# Substitutions in an antibody Fv modelled against an MGMT family protein

The target was an MGMT family protein from Brooklawnia cerclae.

Target sequence, possibly a single domain: MLTMDDLVSRVRTAVSAIPTGTIATYGDVAELVGCHARQVGRIMAAEGADLPWWRVTNVRGELPAHLLPAARARWDDEGIPFVPDAPGARIASCRADPSAWVARLPREFPTGG

Starting Fv, numbered sequentially along each chain: VH: EVKLLESGPGLVQPSQTLSLTCTVSGFSLTDYGVSWVRQPPGKGLEWIAAIDWDGDKYYNSALKSRLSINRDTSKSQVFLKMNSLQTEDTAIYFCTRLSRMLALGYWGPGTMVTVSS VL: DIQMTQSPPSLSASLGDKVTITCQASQDIELRLAWYQQKPGKAPRQLIRYAFLLNLGTPSRFSGSGSGRDFSFSISNVASEDIASYYCLQSKKLYTFGAGTKLEIK

A model of the two together, with the target as the first chain:
Amino acid sequence: MLTMDDLVSRVRTAVSAIPTGTIATYGDVAELVGCHARQVGRIMAAEGADLPWWRVTNVRGELPAHLLPAARARWDDEGIPFVPDAPGARIASCRADPSAWVARLPREFPTGG
Amino acid sequence: EVKLLESGPGLVQPSQTLSLTCTVSGFSLTDYGVSWVRQPPGKGLEWIAAIDWDGDKYYNSALKSRLSINRDTSKSQVFLKMNSLQTEDTAIYFCTRLSRMLALGYWGPGTMVTVSS
Amino acid sequence: DIQMTQSPPSLSASLGDKVTITCQASQDIELRLAWYQQKPGKAPRQLIRYAFLLNLGTPSRFSGSGSGRDFSFSISNVASEDIASYYCLQSKKLYTFGAGTKLEIK
Repeated sequence: MLTMDDLVSRVRTAVSAIPTGTIATYGDVAELVGCHARQVGRIMAAEGADLPWWRVTNVRGELPAHLLPAARARWDDEGIPFVPDAPGARIASCRADPSAWVARLPREFPTGG
Repeated sequence: EVKLLESGPGLVQPSQTLSLTCTVSGFSLTDYGVSWVRQPPGKGLEWIAAIDWDGDKYYNSALKSRLSINRDTSKSQVFLKMNSLQTEDTAIYFCTRLSRMLALGYWGPGTMVTVSS
Repeated sequence: DIQMTQSPPSLSASLGDKVTITCQASQDIELRLAWYQQKPGKAPRQLIRYAFLLNLGTPSRFSGSGSGRDFSFSISNVASEDIASYYCLQSKKLYTFGAGTKLEIK
């Protein structure tokens, strides 16, 4: 059975593996690790400060408003396209390629404890 | 929570048009697509058509001239039409949720379609 | 258009055996291959995604490997509940299933 500690470890592993310059949705991460997008969002909010959180958005490429100034700086650094006043990145042109992303994962997801 | 359910006529005659409906719940059609897969009795699986989250449509090249896929996002329904039916089109027809990370991850129970005079 | 060649078309195994099924793609599909189990009268169930990643609920005796064009699926310690047909699916360019492998227990 997947414990909460196991789920946190899986989400951290999946998010850390998102290729630089690309974005995954909460749903993409959830499908990869085997949970719901809402759970990914909660884990990112609680545990995600040391992860590349600017690479995880909703399906529209959006992040919460309070994160946007920092996210735009990170998007600029990585070449992720965005409109300066928009609430998100142009995810359609930089969405993580699933094969490239999965190739960076370990063969097995780690356990939490 | 994610559910897909096929409905259709059961029995149809050759040369007629098949109309199938996939009704979905637990997700929005604007977030995930739907694909159709068929399986003739005793045979393997064949992907036939898809409509993605953005409304783009895709068809199996061997069947494309006979297929039309559409959706009504407000009713959570996807529609498949196949014209010029032949007995070889007898199969169980499944709808599946189409997603970027799982491809065909969630499946309906399927509906049997028999093409017979 | 990508063809998938799955072999063997059928397998007969004793309980506790290890069995292996292969799929070969006509062109490079990277890791975009999934494995499905279908029991009689039921919809297919995806067991493995991206060639090697077990879906939740897939027993650990199931495994997958490969990349590019050549892929393998194995069941260790075959049990009676594993009686089913198994299919690979490529998703690099549209969707193509392998022809399937019927597993029987003797």

All structures and binding effects described here were computed predictions, and none was measured.

## The light-chain loops

Once VL L56V was made in CDR-L2, the predicted interaction with the target was strengthened. Valine packed against target loop residue L2, as leucine had, and nearby VL L53 gained a contact with target V102. The shorter side chain may have let the loop settle differently, although the contacts at the substituted position did not explain the gain. This mutant became the working design.

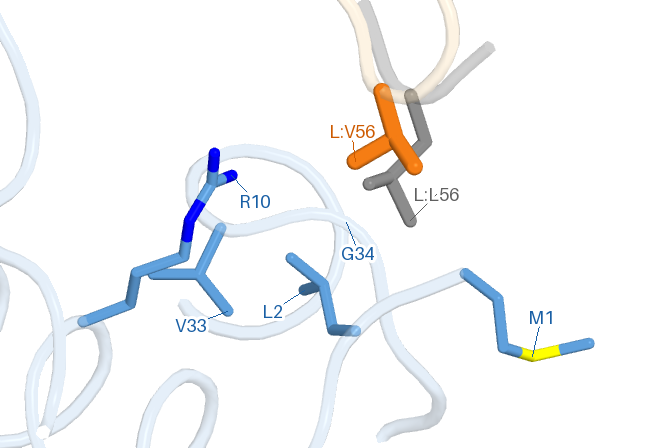
VL L56V is shown with target L2, V33 and G34, the old side chain in gray, the new one in orange and target residues in blue. Dashes in these pictures mark polar contacts in a single prediction; the text follows the consensus of the predictions, so the two can differ.

With VL R32Y in CDR-L1, the result was an improvement in predicted binding. Arginine had formed a salt bridge with target D97, lain against target P98 and hydrogen-bonded to target S99. Tyrosine replaced the salt bridge with a hydrogen bond, covered both target P98 and S99, and bonded to the backbone of the latter. The VL L31 backbone also gained a hydrogen bond to target S99. A flat ring with a polar tip apparently suited the start of this helix better than a charge pair did. The substitution was carried forward.

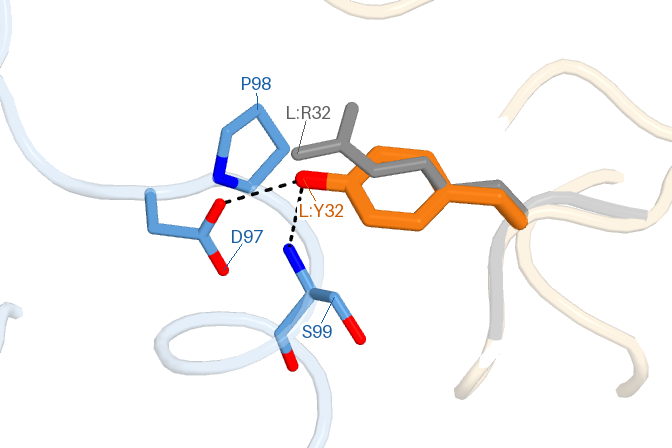
VL R32Y is shown with target D97, P98 and S99.

## CDR-H3 and the CDR-L2 region

VH R100Y, in CDR-H3, rated as neutral for predicted binding. Tyrosine removed a positive charge from beside target R95, while keeping the packing against target R95 and P98 and the hydrogen bond to the target A96 backbone. The like-charge pairing had perhaps cost little. The working design was left unchanged.

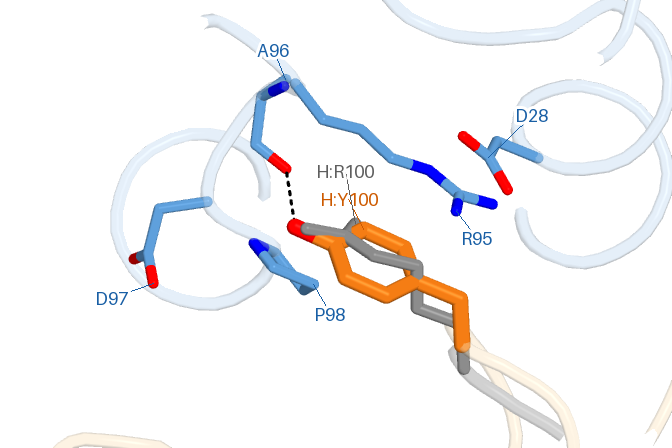
VH R100Y is shown with target R95, A96 and P98.

After VH R97H was introduced in CDR-H3, the modelled interaction remained about as strong as in the working design. Arginine had made a salt bridge with target helix residue E31, which histidine only grazed. That charge pair therefore seemed to contribute little, as is common when water competes for both partners. Histidine was not adopted.

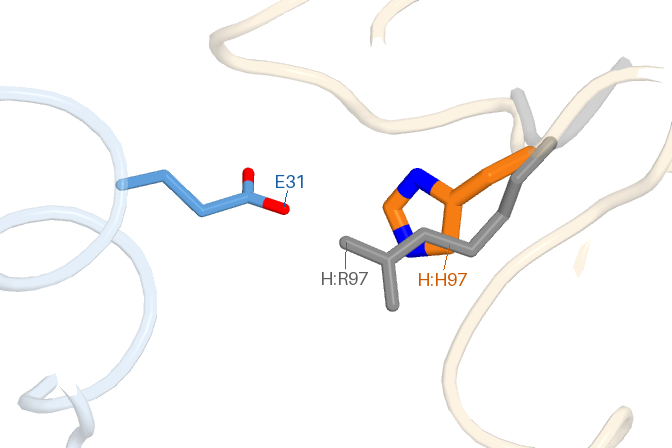
VH R97H is shown with target E31.

When the binder took on VL V56T, the result was a loss of predicted binding. Valine had rested against target L2, whereas threonine made no lasting contact. Because the two side chains are nearly the same shape, the likely cause was the exchange of a methyl group for a hydroxyl beside a nonpolar partner. Valine was retained.

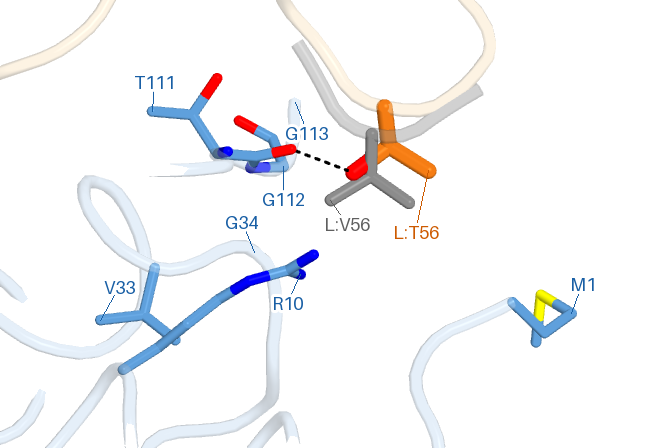
VL V56T is shown with target M1, R10, V33 and G34.

VH S99K, in CDR-H3, counted as a major setback for predicted binding. Serine had hydrogen-bonded to target E31. Lysine might in principle have paired with that acid, but the mutant could not be placed reliably on the target, so its contacts and the cause of the loss remained uncertain. It was set aside.

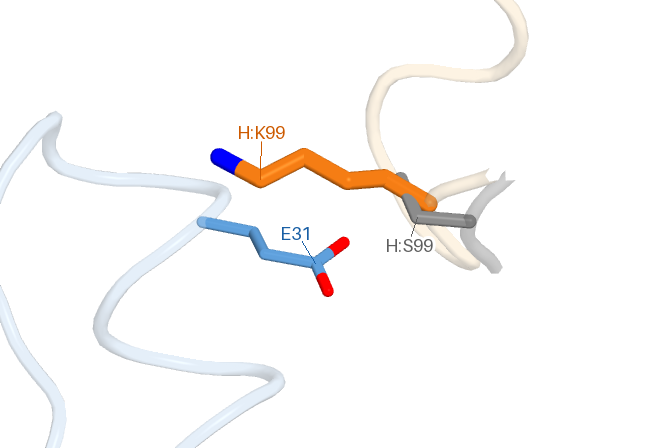
VH S99K is shown with target E31.

Once the framework substitution VL R49W was combined with VL Y50F and VL L53V in CDR-L2, the predicted interaction was undermined. Tryptophan packed against target E31 and L32 in place of arginine's hydrogen bond to the target L32 backbone. Phenylalanine kept tyrosine's contacts with target P98 and V102, while valine only brushed target V102 and F109, where leucine had packed against the former. In CDR-H3, VH R100 lost its contacts with target A96 and P98, and VH M101 lost target L32. The disturbance thus appeared to reach both chains, but no single substitution could be blamed. None was kept.

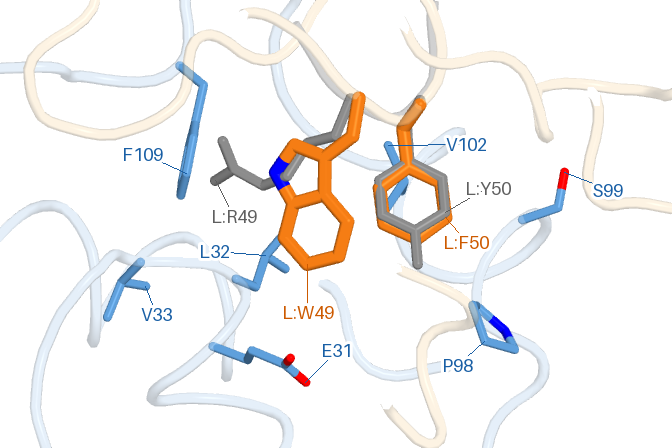
VL R49W and VL Y50F are shown with target E31, L32, P98 and V102.

With VH M101L in CDR-H3, the result was weaker computed binding. Like methionine, leucine contacted target D28, E31, L32, P98 and W101, and its backbone still hydrogen-bonded to target E31. The contacts did not explain the loss, although a flexible, unbranched chain may have fitted better between these two helical segments. Methionine stayed.

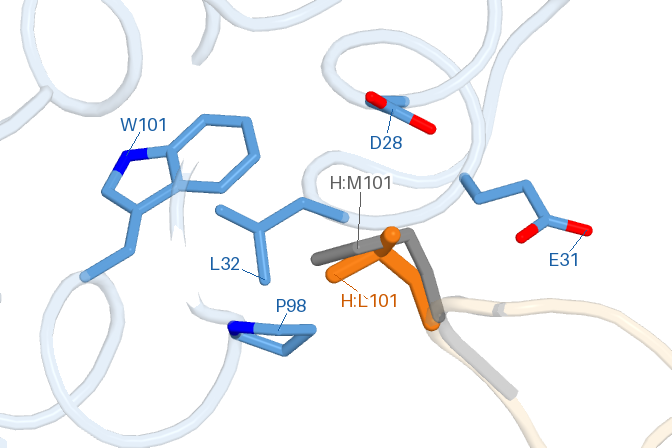
VH M101L is shown with target D28, E31, L32, P98 and W101.

## The surface around target E31 and P98

The CDR-H3 combination of VH R100Y, L102K and A103T rated as a winner for predicted binding. Tyrosine kept arginine's packing, removed the like charge beside target R95, and hydrogen-bonded to the backbone of target R95 as well as A96. VH K102 gave up leucine's contact with target E31, which VH T103 now touched lightly, and VL Y50 gained packing against target L32. Since VH R100Y alone had been neutral, the gain presumably required one or both of the other substitutions, perhaps through a change in loop shape. All three entered the working design.

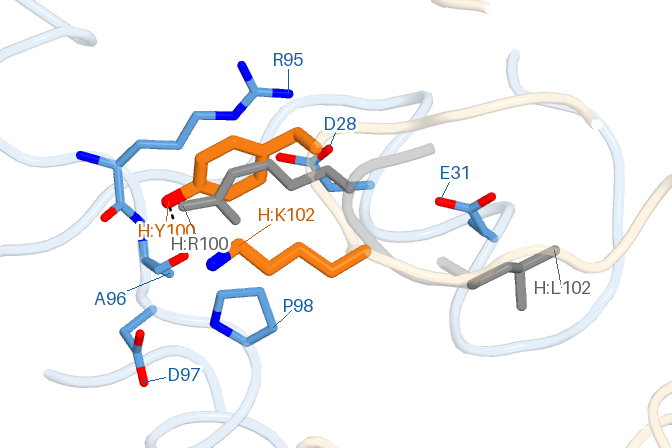
VH R100Y and VH L102K are shown with target E31, R95, A96 and P98.

Once VH R97K, VH S99F and VL Y32N were made together, the modelled interaction was severely weakened. Lysine lost arginine's now marginal contact with target E31, and phenylalanine packed against that glutamate in place of serine's hydrogen bond. Asparagine kept only a glancing contact with target S99, giving up tyrosine's hydrogen bonds and packing across target D97 to S99. VL Y50 also parted from target L32. Losses on either chain could have been responsible, and the mutant was discarded.

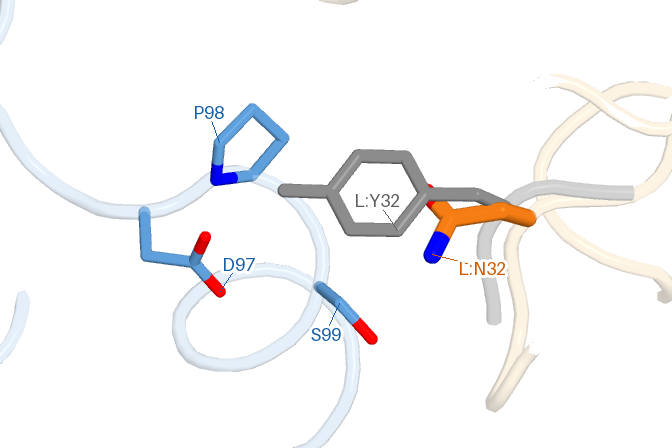
VL Y32N is shown with target D97, P98 and S99.

Giving the binder VH M101G resulted in a large loss of predicted binding. Methionine had spanned target D28, E31, P98 and W101, whereas glycine scarcely reached target P98. VH Y100 also lost its hydrogen bond to the target A96 backbone. Removing the side chain probably left a gap and loosened the loop, so methionine was retained.

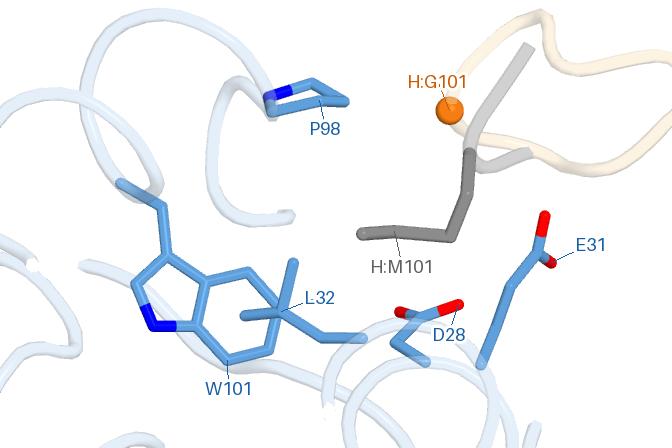
VH M101G is shown with target D28, E31, P98 and W101.

## Light-chain contacts along the target helices and loops

The reversion VL V56L was neutral for predicted binding. Leucine kept the contact with target L2 and added target G34, while VL L53 moved from target V102 to F109. The earlier advantage of valine did not reappear in this background, which suggested that either nonpolar side chain could serve. The working design kept valine.

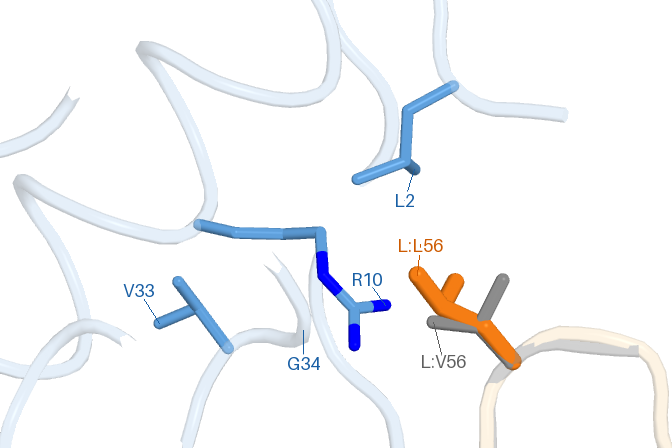
VL V56L is shown with target L2, V33 and G34.

After VL Y50L was introduced, the predicted interaction was greatly undermined. Tyrosine had bridged target L32, P98 and V102, but leucine reached only the proline, and the Fv shifted on the target. New contacts formed, including VH D31 with target V59 and VH Y100 with target D28, while VH M101, VL L31 and VL V56 lost target D28, A103 and L2, respectively. The aromatic ring appeared to help set the orientation of the whole binder. Leucine was not adopted.

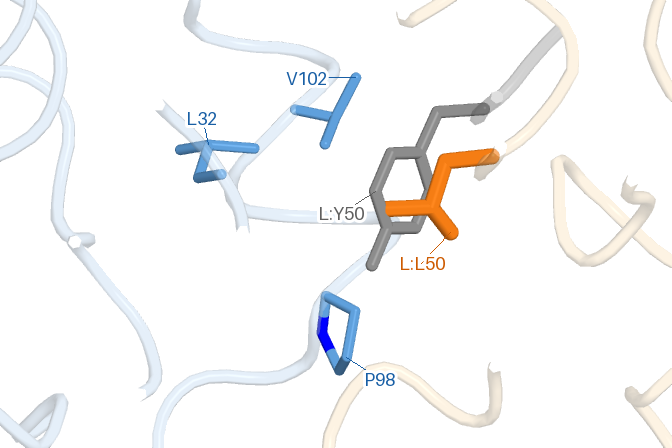
VL Y50L is shown with target L32, P98 and V102.

With VL E30R in CDR-L1, the result was essentially no change in computed binding. Arginine turned a like-charge pairing with target D97 into a salt bridge and still packed against target S99, but lost glutamate's hydrogen bond to that serine. VL L53 gained a contact with target F109. These effects may have cancelled or simply been small, and glutamate stayed in the working design.

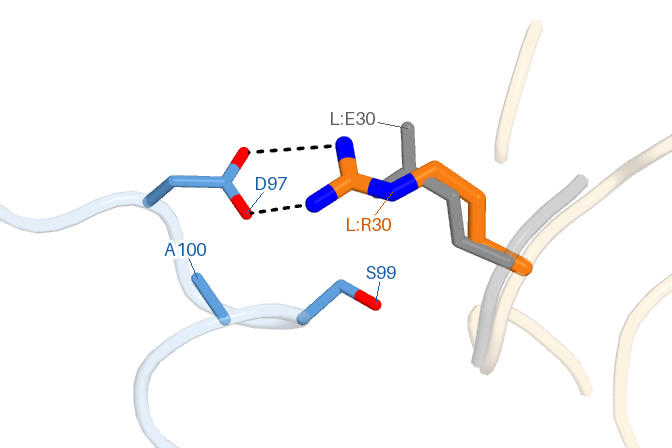
VL E30R is shown with target D97, S99 and A100.

## Side-chain packing in CDR-H3 and CDR-L2

VH S99R rated as a heavy loser for predicted binding. In place of serine's hydrogen bond, arginine packed against target E31, formed a salt bridge with it and bonded to the target G27 backbone. VL R49 also gained a bond to the target E31 backbone. These added contacts did not explain the loss. Taken with the lysine and phenylalanine mutants, it suggested that this position accommodated large side chains poorly. Serine was retained.

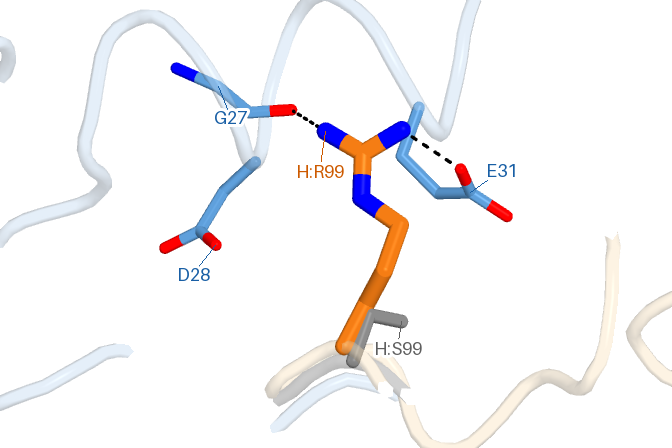
VH S99R is shown with target G27, D28 and E31.

Once VH M101K, VL Y50S and VL L53I were combined, the predicted interaction was far weaker. The original residues had together covered target D28, E31, L32, P98, W101 and V102. No trustworthy arrangement of the mutant complex emerged, so its contacts were unknown. A charge in a partly nonpolar site and the loss of an aromatic ring were plausible causes, but could not be separated. The mutant was dropped.

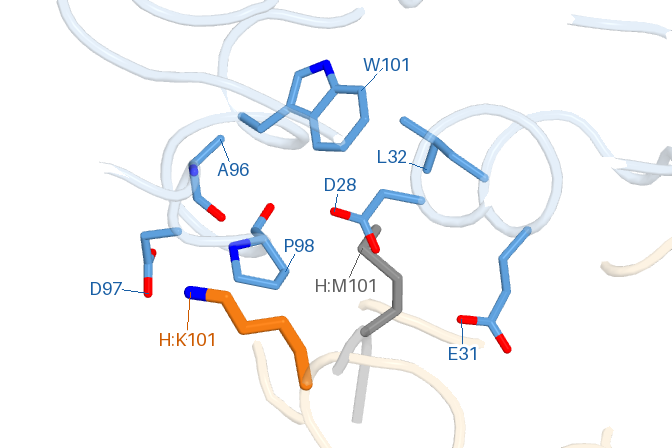
VH M101K, laid onto the earlier design's pose, is shown with target D28, E31, L32, P98 and W101.

When the binder took on VL F52D in CDR-L2, the result was a loss of modelled binding. Phenylalanine had lain against target V102 and R107. Aspartate held no persistent contact, despite the opposite charge on that arginine, and VL L53 also lost target V102. This patch seemed to reward nonpolar surface over charge, and phenylalanine was kept.

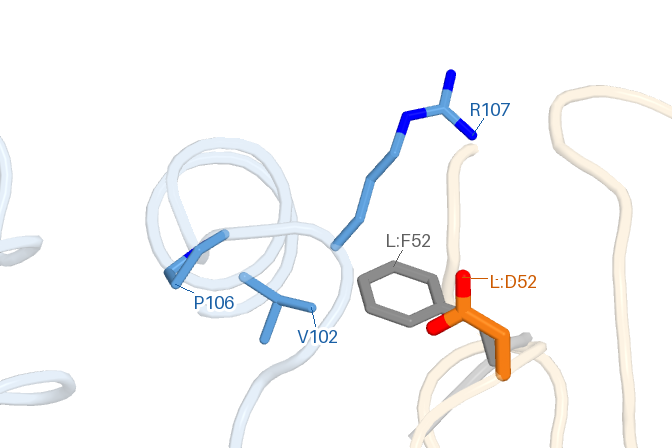
VL F52D is shown with target V102, P106 and R107.

VH Y100S counted as a setback for predicted binding. Serine hydrogen-bonded to target D28 and R95, but gave up tyrosine's packing against target R95 and P98 and its bonds to the target backbone. VH S99 exchanged its hydrogen bond to target E31 for simple packing, while VL R49 gained a bond to that residue's backbone. The new polar contacts apparently could not replace the surface that both tyrosine and arginine had covered. Tyrosine remained.

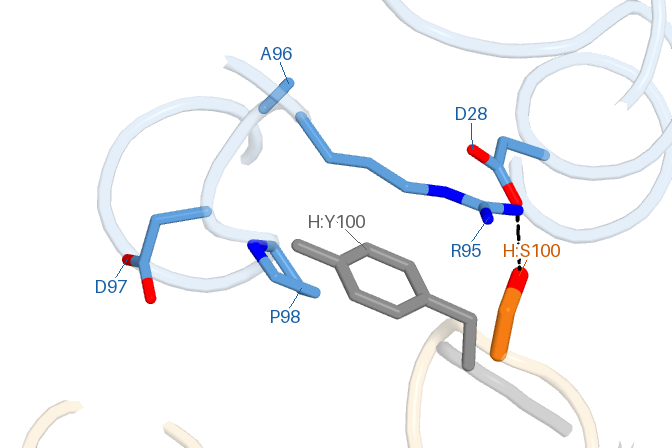
VH Y100S is shown with target D28, R95, A96 and P98.

## The whole interface

The best design carried VH R100Y, L102K and A103T together with VL R32Y and L56V. Its predicted binding was far better than that of the starting Fv, and its interface was modelled with confidence.

Final sequence: VH: EVKLLESGPGLVQPSQTLSLTCTVSGFSLTDYGVSWVRQPPGKGLEWIAAIDWDGDKYYNSALKSRLSINRDTSKSQVFLKMNSLQTEDTAIYFCTRLSYMKTLGYWGPGTMVTVSS VL: DIQMTQSPPSLSASLGDKVTITCQASQDIELYLAWYQQKPGKAPRQLIRYAFLLNVGTPSRFSGSGSGRDFSFSISNVASEDIASYYCLQSKKLYTFGAGTKLEIK

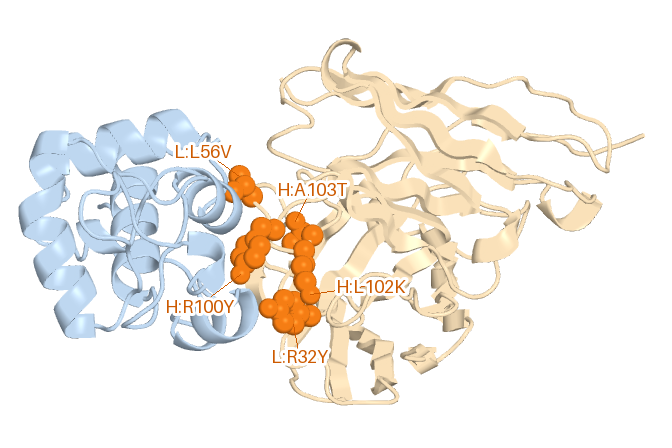
The final complex is shown with the target in pale blue, the binder in pale orange and the side chains that differ from the start as orange spheres.

The predictions favored close packing around target P98 and the helix bearing target E31. That core was carried by a flexible methionine at VH 101, tyrosines at VL 32 and VL 50, and a large side chain at VH 100 that could both pack and bond to the target backbone. Tyrosine at VH 100 was favored in company with VH K102 and T103. A small hydrogen-bonding serine was preferred at VH 99, facing target E31. Further out, the models favored phenylalanine at VL 52 against target V102 and R107, and valine or leucine at VL 56 against target L2.

The predictions argued against enlarging VH S99, branching or removing the VH M101 side chain, replacing the contacting aromatic rings with smaller groups, and putting polar residues at VL 52 or VL 56. Salt bridges were a poor guide, since neither new one improved predicted binding and two existing ones were given up without a predicted cost.